A nanobody against a Bacteroidales lipocalin-like protein

The surface covered by the nanobody was a stretch of β-strands, with adjoining loops and a short helix, on a lipocalin-like domain-containing protein from Bacteroidales. It presented aromatic and aliphatic side chains alongside several glutamates.

Target sequence: MKKFLCFSLILLAFACASDPQKEMEKTIVGEWCNPYTYQSTGELKGFHFKKGGDCEAINIPSLELKSWEIKDGYLIVKGQEVAEDGTKEVYETKERIGLLTRDSLSLVVQEANPRLAFLYINAKKLKK

Starting nanobody: QVQLQESGGGLVQAGGSLRLSCAASGRTDSIQLMGWFRKAPGKEREFVAAIIEGDDNPYYADSVKGRFAFSRDNAKNTVYLQMNSLKPEDTAVYYCVALVDPPLGGFRSRTHAYWGQGTQVTVSS

Folding the sequences together gives this model.
């Protein structure tokens, strides 16, 4: 019983030290663009997630983004949508992260079918 | 600025078939996903099927796999939902949806998701 309790304390310490959410927050910092749009039009459209939680849209005038956070494997983005008539409304998204590497980010569109996801590529890789 | 027009709904007996169509117009070159949702009385809106640009394989809700077949016209302006072996629980208003680039926010986006007006499917027992 004492050995099991010590093992449980070690697991808690490792979870805090190697927090998967903390690693995702580090990795998602950067510019992420739709590769299909880039290949077809040459335009970089996507998102800039900044250290500290600020974010901006890249070449998407309908989105005035403010902040991002990762919680329980979900990417939460807040800001405003700008309608065609110029009307602005509060905008908040919550999308499951399917894949996140240095080069690739995928966001699940429909949770019951997690393979239905949009892929974004790190803009540094696309610009080369 | 995408407009979606559904057709093909109606009344059918259990075990029967229907084919829904959705014609897209406007800025169709911006579409990254075409799909179908349904809303039954007393239930939340439910994903049915979709296809993403650049992936030739449709994705289905588990409740319709093997019975429904999603297809796309080569011109990419029209998608279809072939519904076979229909059951009373398939009774719903079926909505076509299009997501335009970039689809952040998915189906809840007010500026990147476009919806048709819906077509009623009624399956009698």
């Amino acid at each position: 019983m004492k050995k099991f309790l010590c093992f449980s304390l070690i697991l808690l310490a490792f979870a805090c030290a190697s927090d998967p959410q903390k690693e995702m927050e580090k990795t998602i910092v950067g510019e992420w663009c739709n590769p299909y749009t880039y290949q077809s039009t040459g335009e970089l459209k996507g998102f800039h997630f900044k250290k500290g939680g600020d974010c901006e849209a890249i070449n998407i005038p309908s989105l005035e983004l403010k902040s991002w956070e990762i919680k329980d494997g979900y990417l939460i983005v807040k800001g405003q949508e700008v309608a065609e008539d110029g009307t602005k409304e509060v905008y908040e998204t919550k999308e499951r992260i399917g894949l996140l590497t240095r080069d690739s980010l995928s966001l699940v569109v429909q949770e019951a079918n997690p393979r239905l996801a949009f892929l974004y590529i790190n803009a540094k890789k696309l610009k080369k | 600025q995408v407009q979606l027009q559904e057709s093909g709904g109606g009344l059918v007996q259990a075990g029967g078939s229907l084919r829904l169509s959705c014609a897209a117009s406007g800025r169709t070159d911006s579409i990254q996903l075409m799909g179908w949702f349904r809303k039954a009385p007393g239930k939340e809106r439910e994903f049915v099927a979709a296809i993403i640009e650049g992936d030739d394989n449709p994705y289905y809700a588990d409740s319709v796999k093997g019975r429904f077949a999603f297809s796309r016209d080569n011109a990419k302006n029209t998608v279809y939902l072939q519904m076979n072996s229909l059951k009373p629980e398939d009774t719903a208003v079926y909505y076509c949806v299009a997501l335009v680039d970039p689809p952040l926010g998915g189906f809840r986006s007010r500026t990147h998701a476009y919806w048709g007006q819906g077509t009623q499917v009624t399956v009698s027992s």

Nothing here was measured: all structures and binding effects are computational predictions. Numbering is sequential along each chain and follows no antibody scheme.

At the start, CDR1 and CDR2 lay over target L116 and F118, while CDR3 reached target F47, I60 and V77 and the acidic E81, E89 and E95. Each variant was made from the best design so far and compared with it.

1. P103I/F107R changed two CDR3 residues: P103 lay against target F118, and F107 against target V109 and Q110. Applied to the starting design, the pair was predicted to disfavor binding strongly. No reliable pose emerged. Putting a charge beside a valine or freeing the proline backbone could each have been responsible.

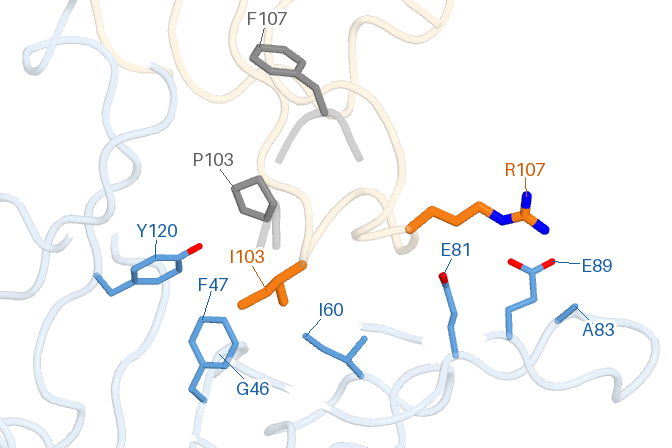
P103I/F107R is shown near target F47, I60, E81 and Y120, with old side chains gray, new ones orange and target residues blue. Here and below, any dashes link polar atoms that lie close in one sampled model; the description keeps to bonds found in a majority of the models.

2. F107M/R110Y replaced the same phenylalanine along with R110, which formed a salt bridge to target E89 and a backbone hydrogen bond to target E81. The computed effect on binding was strongly negative. The nanobody could not be placed with confidence. Tyrosine cannot supply the lost charge, and methionine may be a poor substitute for a flat ring.

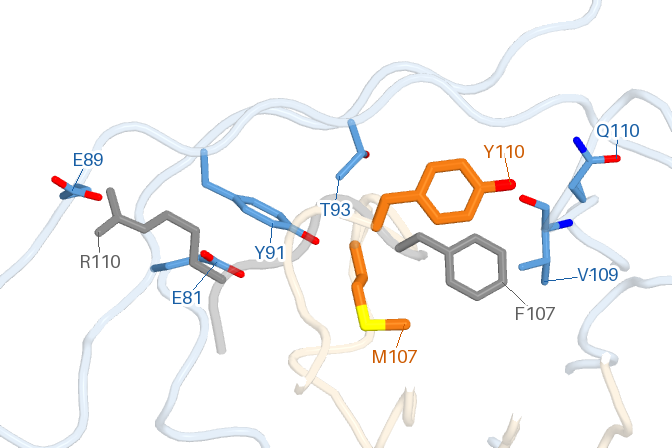
F107M/R110Y is laid onto the earlier pose, beside target E81, E89, V109 and Q110.

3. P102F/S109R altered a CDR3 proline resting on target F47 and I60 and a serine hydrogen-bonded to target E81. Introduced into the binder, these mutations gave a severely compromised predicted affinity. The binding mode was uncertain, but both replacements are much larger and may not have fitted.

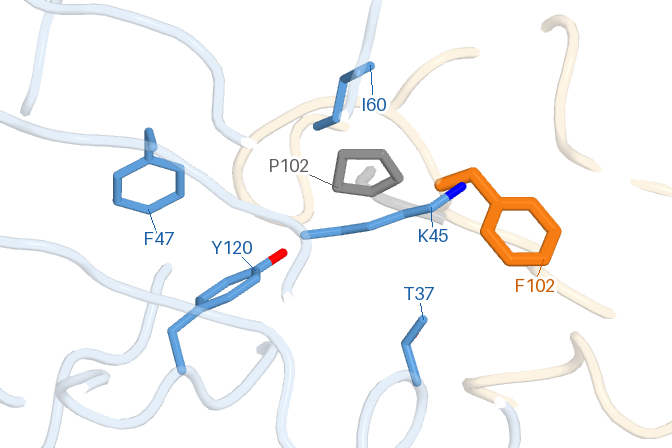
P102F is shown among target T37, K45, F47, I60 and Y120.

4. Y59S/F107A removed two rings, the CDR2 tyrosine against target N113, R115 and L116 and the phenylalanine against target V109 and Q110. Together they were predicted to disfavor binding heavily. No dependable complex resulted, plausibly because such small side chains bury little surface.

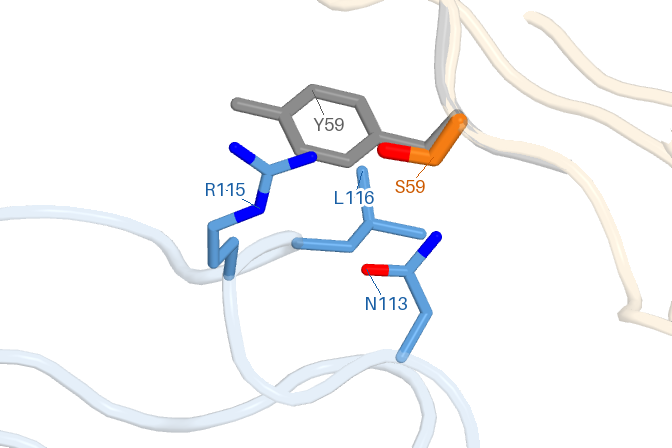
Y59S is superimposed on the earlier pose, with target N113, R115 and L116.

5. I52T/Y59W lay within CDR2, where I52 touched target L116 and F118, and Y59 covered target N113, R115 and L116. The modelled effect on binding was negative. T52 only grazed its partners, W59 kept just target R115, and binder A50 left target L116, although binder L104 gained packing against target Y91. Thinner coverage of the hydrophobic patch was the likely cost.

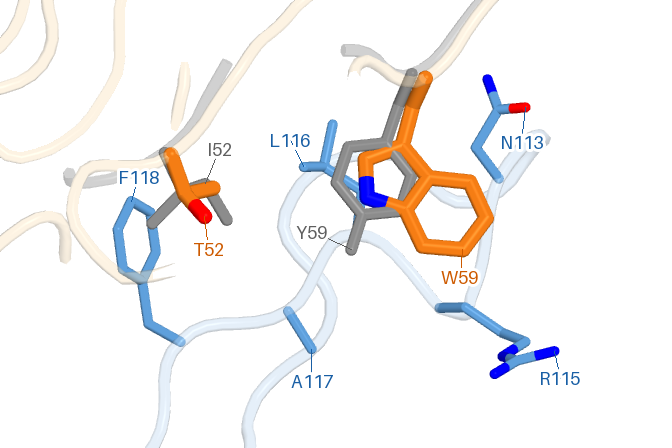
I52T/Y59W is shown against target N113, R115, L116 and F118.

6. L33R/R110H exchanged the CDR1 leucine on target L116 and F118 and the arginine paired with target E89. The expected affinity was greatly compromised. With no trustworthy pose, I could only infer that a charge suited the nonpolar patch poorly, or that a mostly neutral histidine could not maintain the salt bridge.

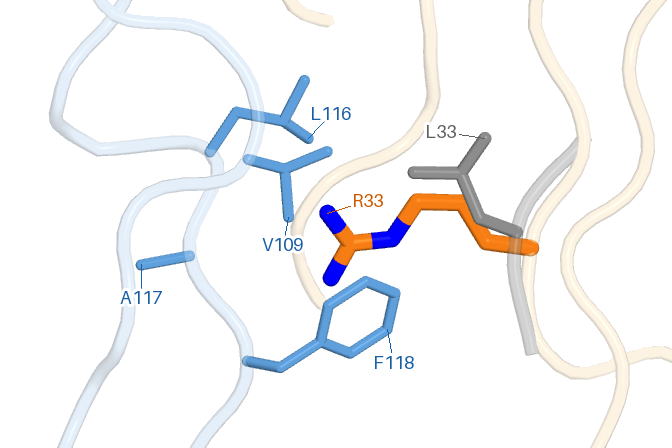
L33R is laid onto the earlier pose, near target V109, L116 and F118.

7. L33F/F107G enlarged that leucine on target L116 and F118 and removed the side chain meeting target V109 and Q110. Applied to the best design so far, still the starting one, it strongly disfavored predicted binding. No convincing placement was found. Crowding at position 33, or lost packing and extra flexibility at 107, could explain this.

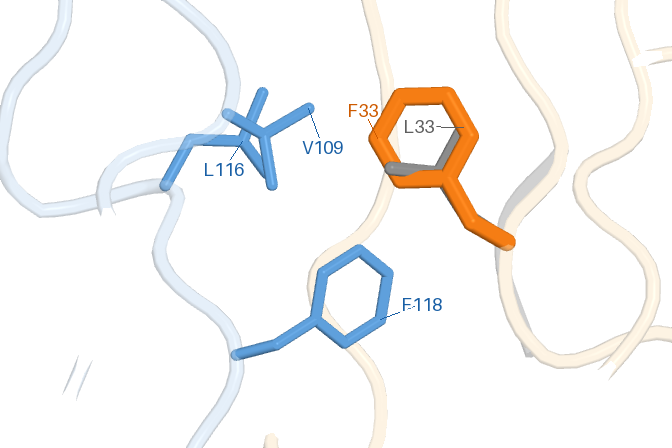
L33F is overlaid on the earlier pose, with target V109, L116 and F118.

8. S109K/T111Y replaced two CDR3 residues hydrogen-bonded to target E81, with T111 also touching target S62. The effect on computed binding was negative. K109 formed a salt bridge to target E81 and touched Y91, while Y111 met target E81 and A83 and hydrogen-bonded to E89. However, binder R110 lost its backbone bond to target E81, and binder H112 its bond to target S62, suggesting that the added bulk displaced the loop.

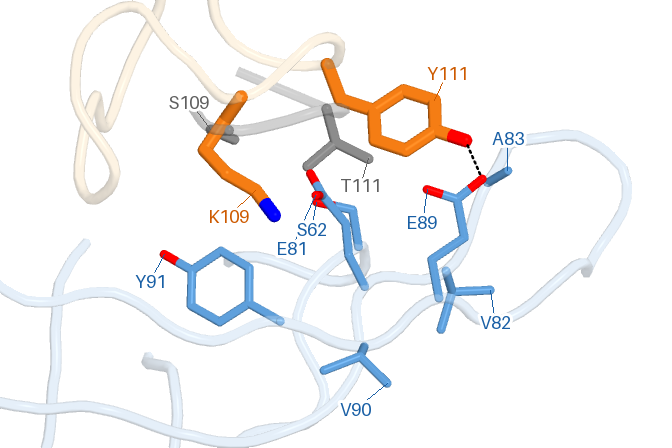
S109K/T111Y is shown with target S62, E81, A83, E89 and Y91.

9. E53R/R110K reversed a CDR2 charge that touched and hydrogen-bonded to target Y36, and shortened the basic residue facing target E89. The predicted affinity was improved, and both mutations were carried forward. R53 stayed against target Y36 without the hydrogen bond, and binder A50 lost contact with target L116. K110 preserved the salt bridge and backbone bond and added packing against target E89. A closer lysine fit or a cation beside the tyrosine ring may have helped, but the two were not tested separately.

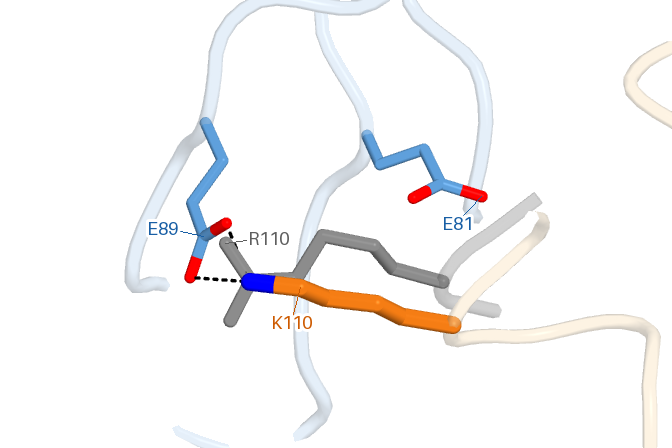
R110K is shown beside target E81 and E89.

10. P103S/S109R changed the proline on target F118 and the serine bonded to target E81. In the new background, the pair was computed to disfavor binding sharply. S103 touched target F47 instead, and R109 reached target Y91 and the backbone of E92. Binder D101 lost its hydrogen bonds to target N34 and T37, so CDR3 had probably shifted.

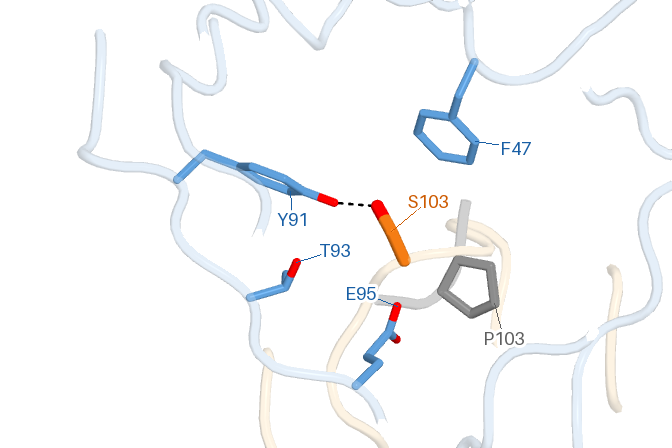
P103S is shown with the old binder laid onto the new pose, near target F47, Y91, T93 and E95.

11. D101E/T111V lengthened the CDR3 aspartate bonded to target N34 and T37, and removed the hydroxyl from the threonine on target S62 and E81. The predicted effect on binding was positive, making this the best design so far. E101 traded its old partners for a salt bridge to target K45, and V111 retained the packing without the hydrogen bond. Binder P102 also gained contact with target K45, and binder Q1 with target E84. Glutamate's longer reach is an attractive explanation, though valine may have contributed.

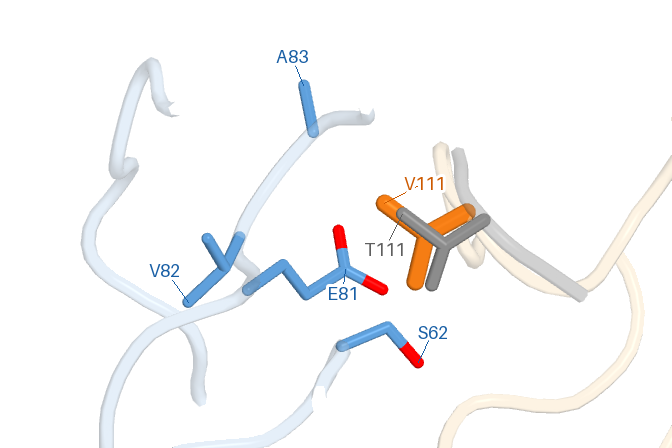
T111V is shown with target S62, E81, V82 and A83.

12. I52F/K110P replaced the isoleucine over target L116, A117 and F118 and the lysine holding target E81 and E89. The modelled affinity was severely compromised. F52 kept the same partners, but P110 scarcely reached the target. Binder R53 and Y59 also lost interactions, while E101 and F107 gained some. Proline has neither a charge nor a backbone NH, which made it the likelier culprit.

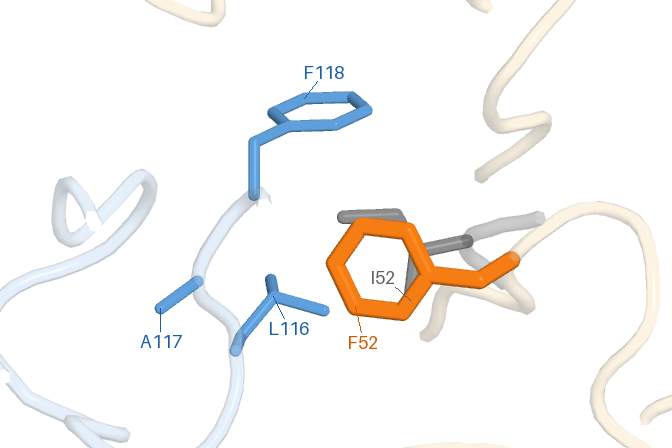
I52F is shown over target L116, A117 and F118.

13. Q32M/S109N altered the CDR1 glutamine that bonded to target N34 and T37 and touched F118, plus the serine bonded to target E81. Applied to the best design so far, it was predicted to disfavor binding strongly. M32 kept only target F118, N109 merely brushed target E81 and Y91, and binder K110 lost its backbone bond. New packing by binder F47 and F107 apparently could not repay the missing hydrogen bonds.

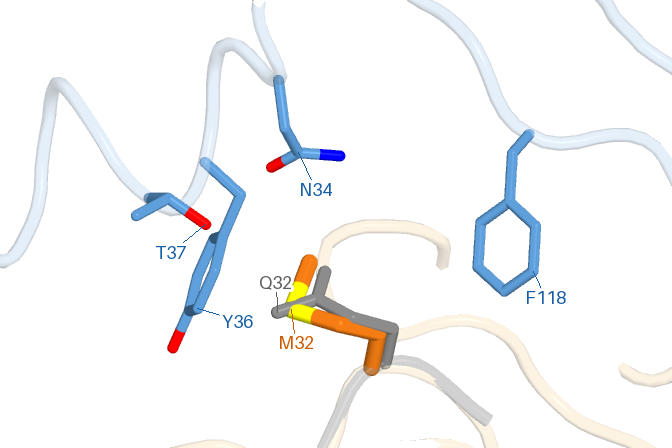
Q32M is shown near target N34, Y36, T37 and F118.

14. P102W/V111F put aromatics in place of the proline nestled among target K45, G46, F47, I60 and Y120 and the valine on target S62 and E81. The expected effect on binding was strongly negative. W102 touched target N34, F47 and I60, and F111 only target E81. Binder R53, Y59 and L104 lost contacts too, as though the large rings prevented close seating.

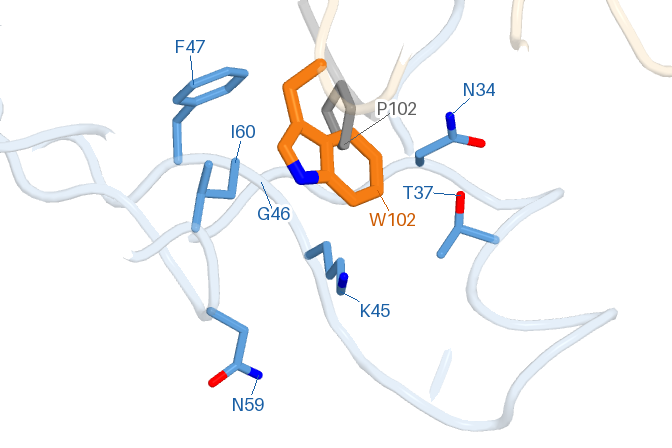
P102W is shown among target N34, K45, G46, F47 and I60.

15. R53A/G105L trimmed the arginine, which by now touched target Y36 and hydrogen-bonded to S40, and enlarged the CDR3 glycine whose backbone bonded to target E95. The computed affinity was compromised. A53 retained only target Y36, and L105 lay against target E81, Y91 and T93 without the backbone bond. Binder Q1, I52 and Y59 also gave up contacts. The extra nonpolar surface seemingly did not offset these losses.

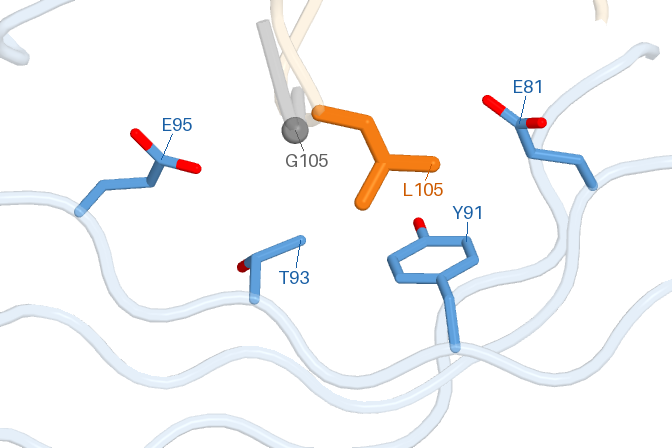
G105L is shown with target E81, Y91, T93 and E95.

16. G54A/L104R changed a CDR2 glycine that skimmed target Y36 and a CDR3 leucine set against target F47, L65, V77 and Y91. This variant was predicted to disfavor binding heavily. Its pose could not be established, but forcing a charge into that hydrophobic cluster seemed the most probable cause.

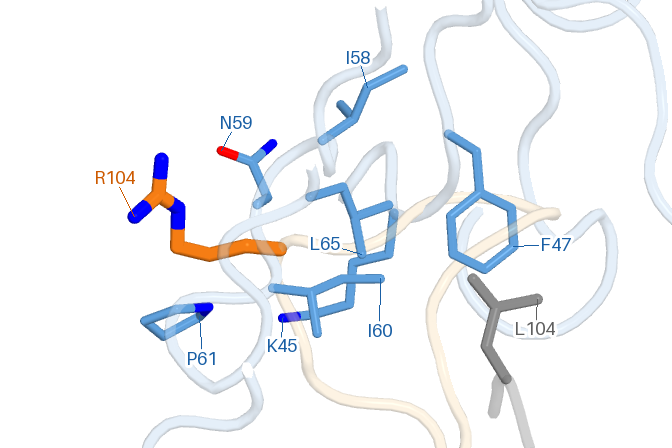
L104R is laid onto the earlier pose, near target K45, F47, I60 and L65.

The best design overall carried E53R/D101E/R110K/T111V. Its interface was modelled with confidence, and it was predicted to bind far better than the starting nanobody.

Final nanobody: QVQLQESGGGLVQAGGSLRLSCAASGRTDSIQLMGWFRKAPGKEREFVAAIIRGDDNPYYADSVKGRFAFSRDNAKNTVYLQMNSLKPEDTAVYYCVALVEPPLGGFRSKVHAYWGQGTQVTVSS

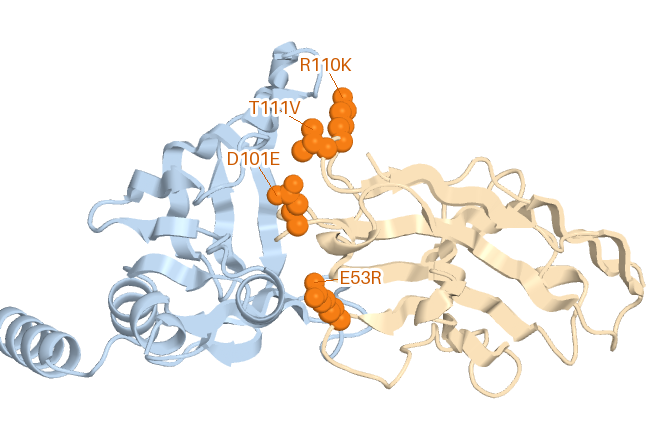
The whole final complex is shown with the target pale blue, the binder pale orange and side chains that differ from the start as orange spheres.

The predictions favored a binder that covered two hydrophobic areas. Binder L33, I52, Y59, L99 and P103 covered the patch formed by target L116 and F118, with binder F107 nearby on target V109. Binder P102 and L104 filled the region around target F47. Polar contacts completed the interface: binder Q32 with target N34 and T37, R53 with target S40, E101 with target K45, and the G105 backbone with target E95. Along target E81 and E89, the preferred arrangement was a small hydrogen-bonding serine at 109, a positive charge at 110 and a compact side chain at 111.

Because the mutations came in pairs, the preference at any single position remains an inference. With that caveat, the predictions favored conservative adjustments to CDR3 that kept its backbone hydrogen bonds and both prolines. They argued against charges at 33 or 104, loss of the ring at 107, and added bulk at 102, 105, 109 or 111.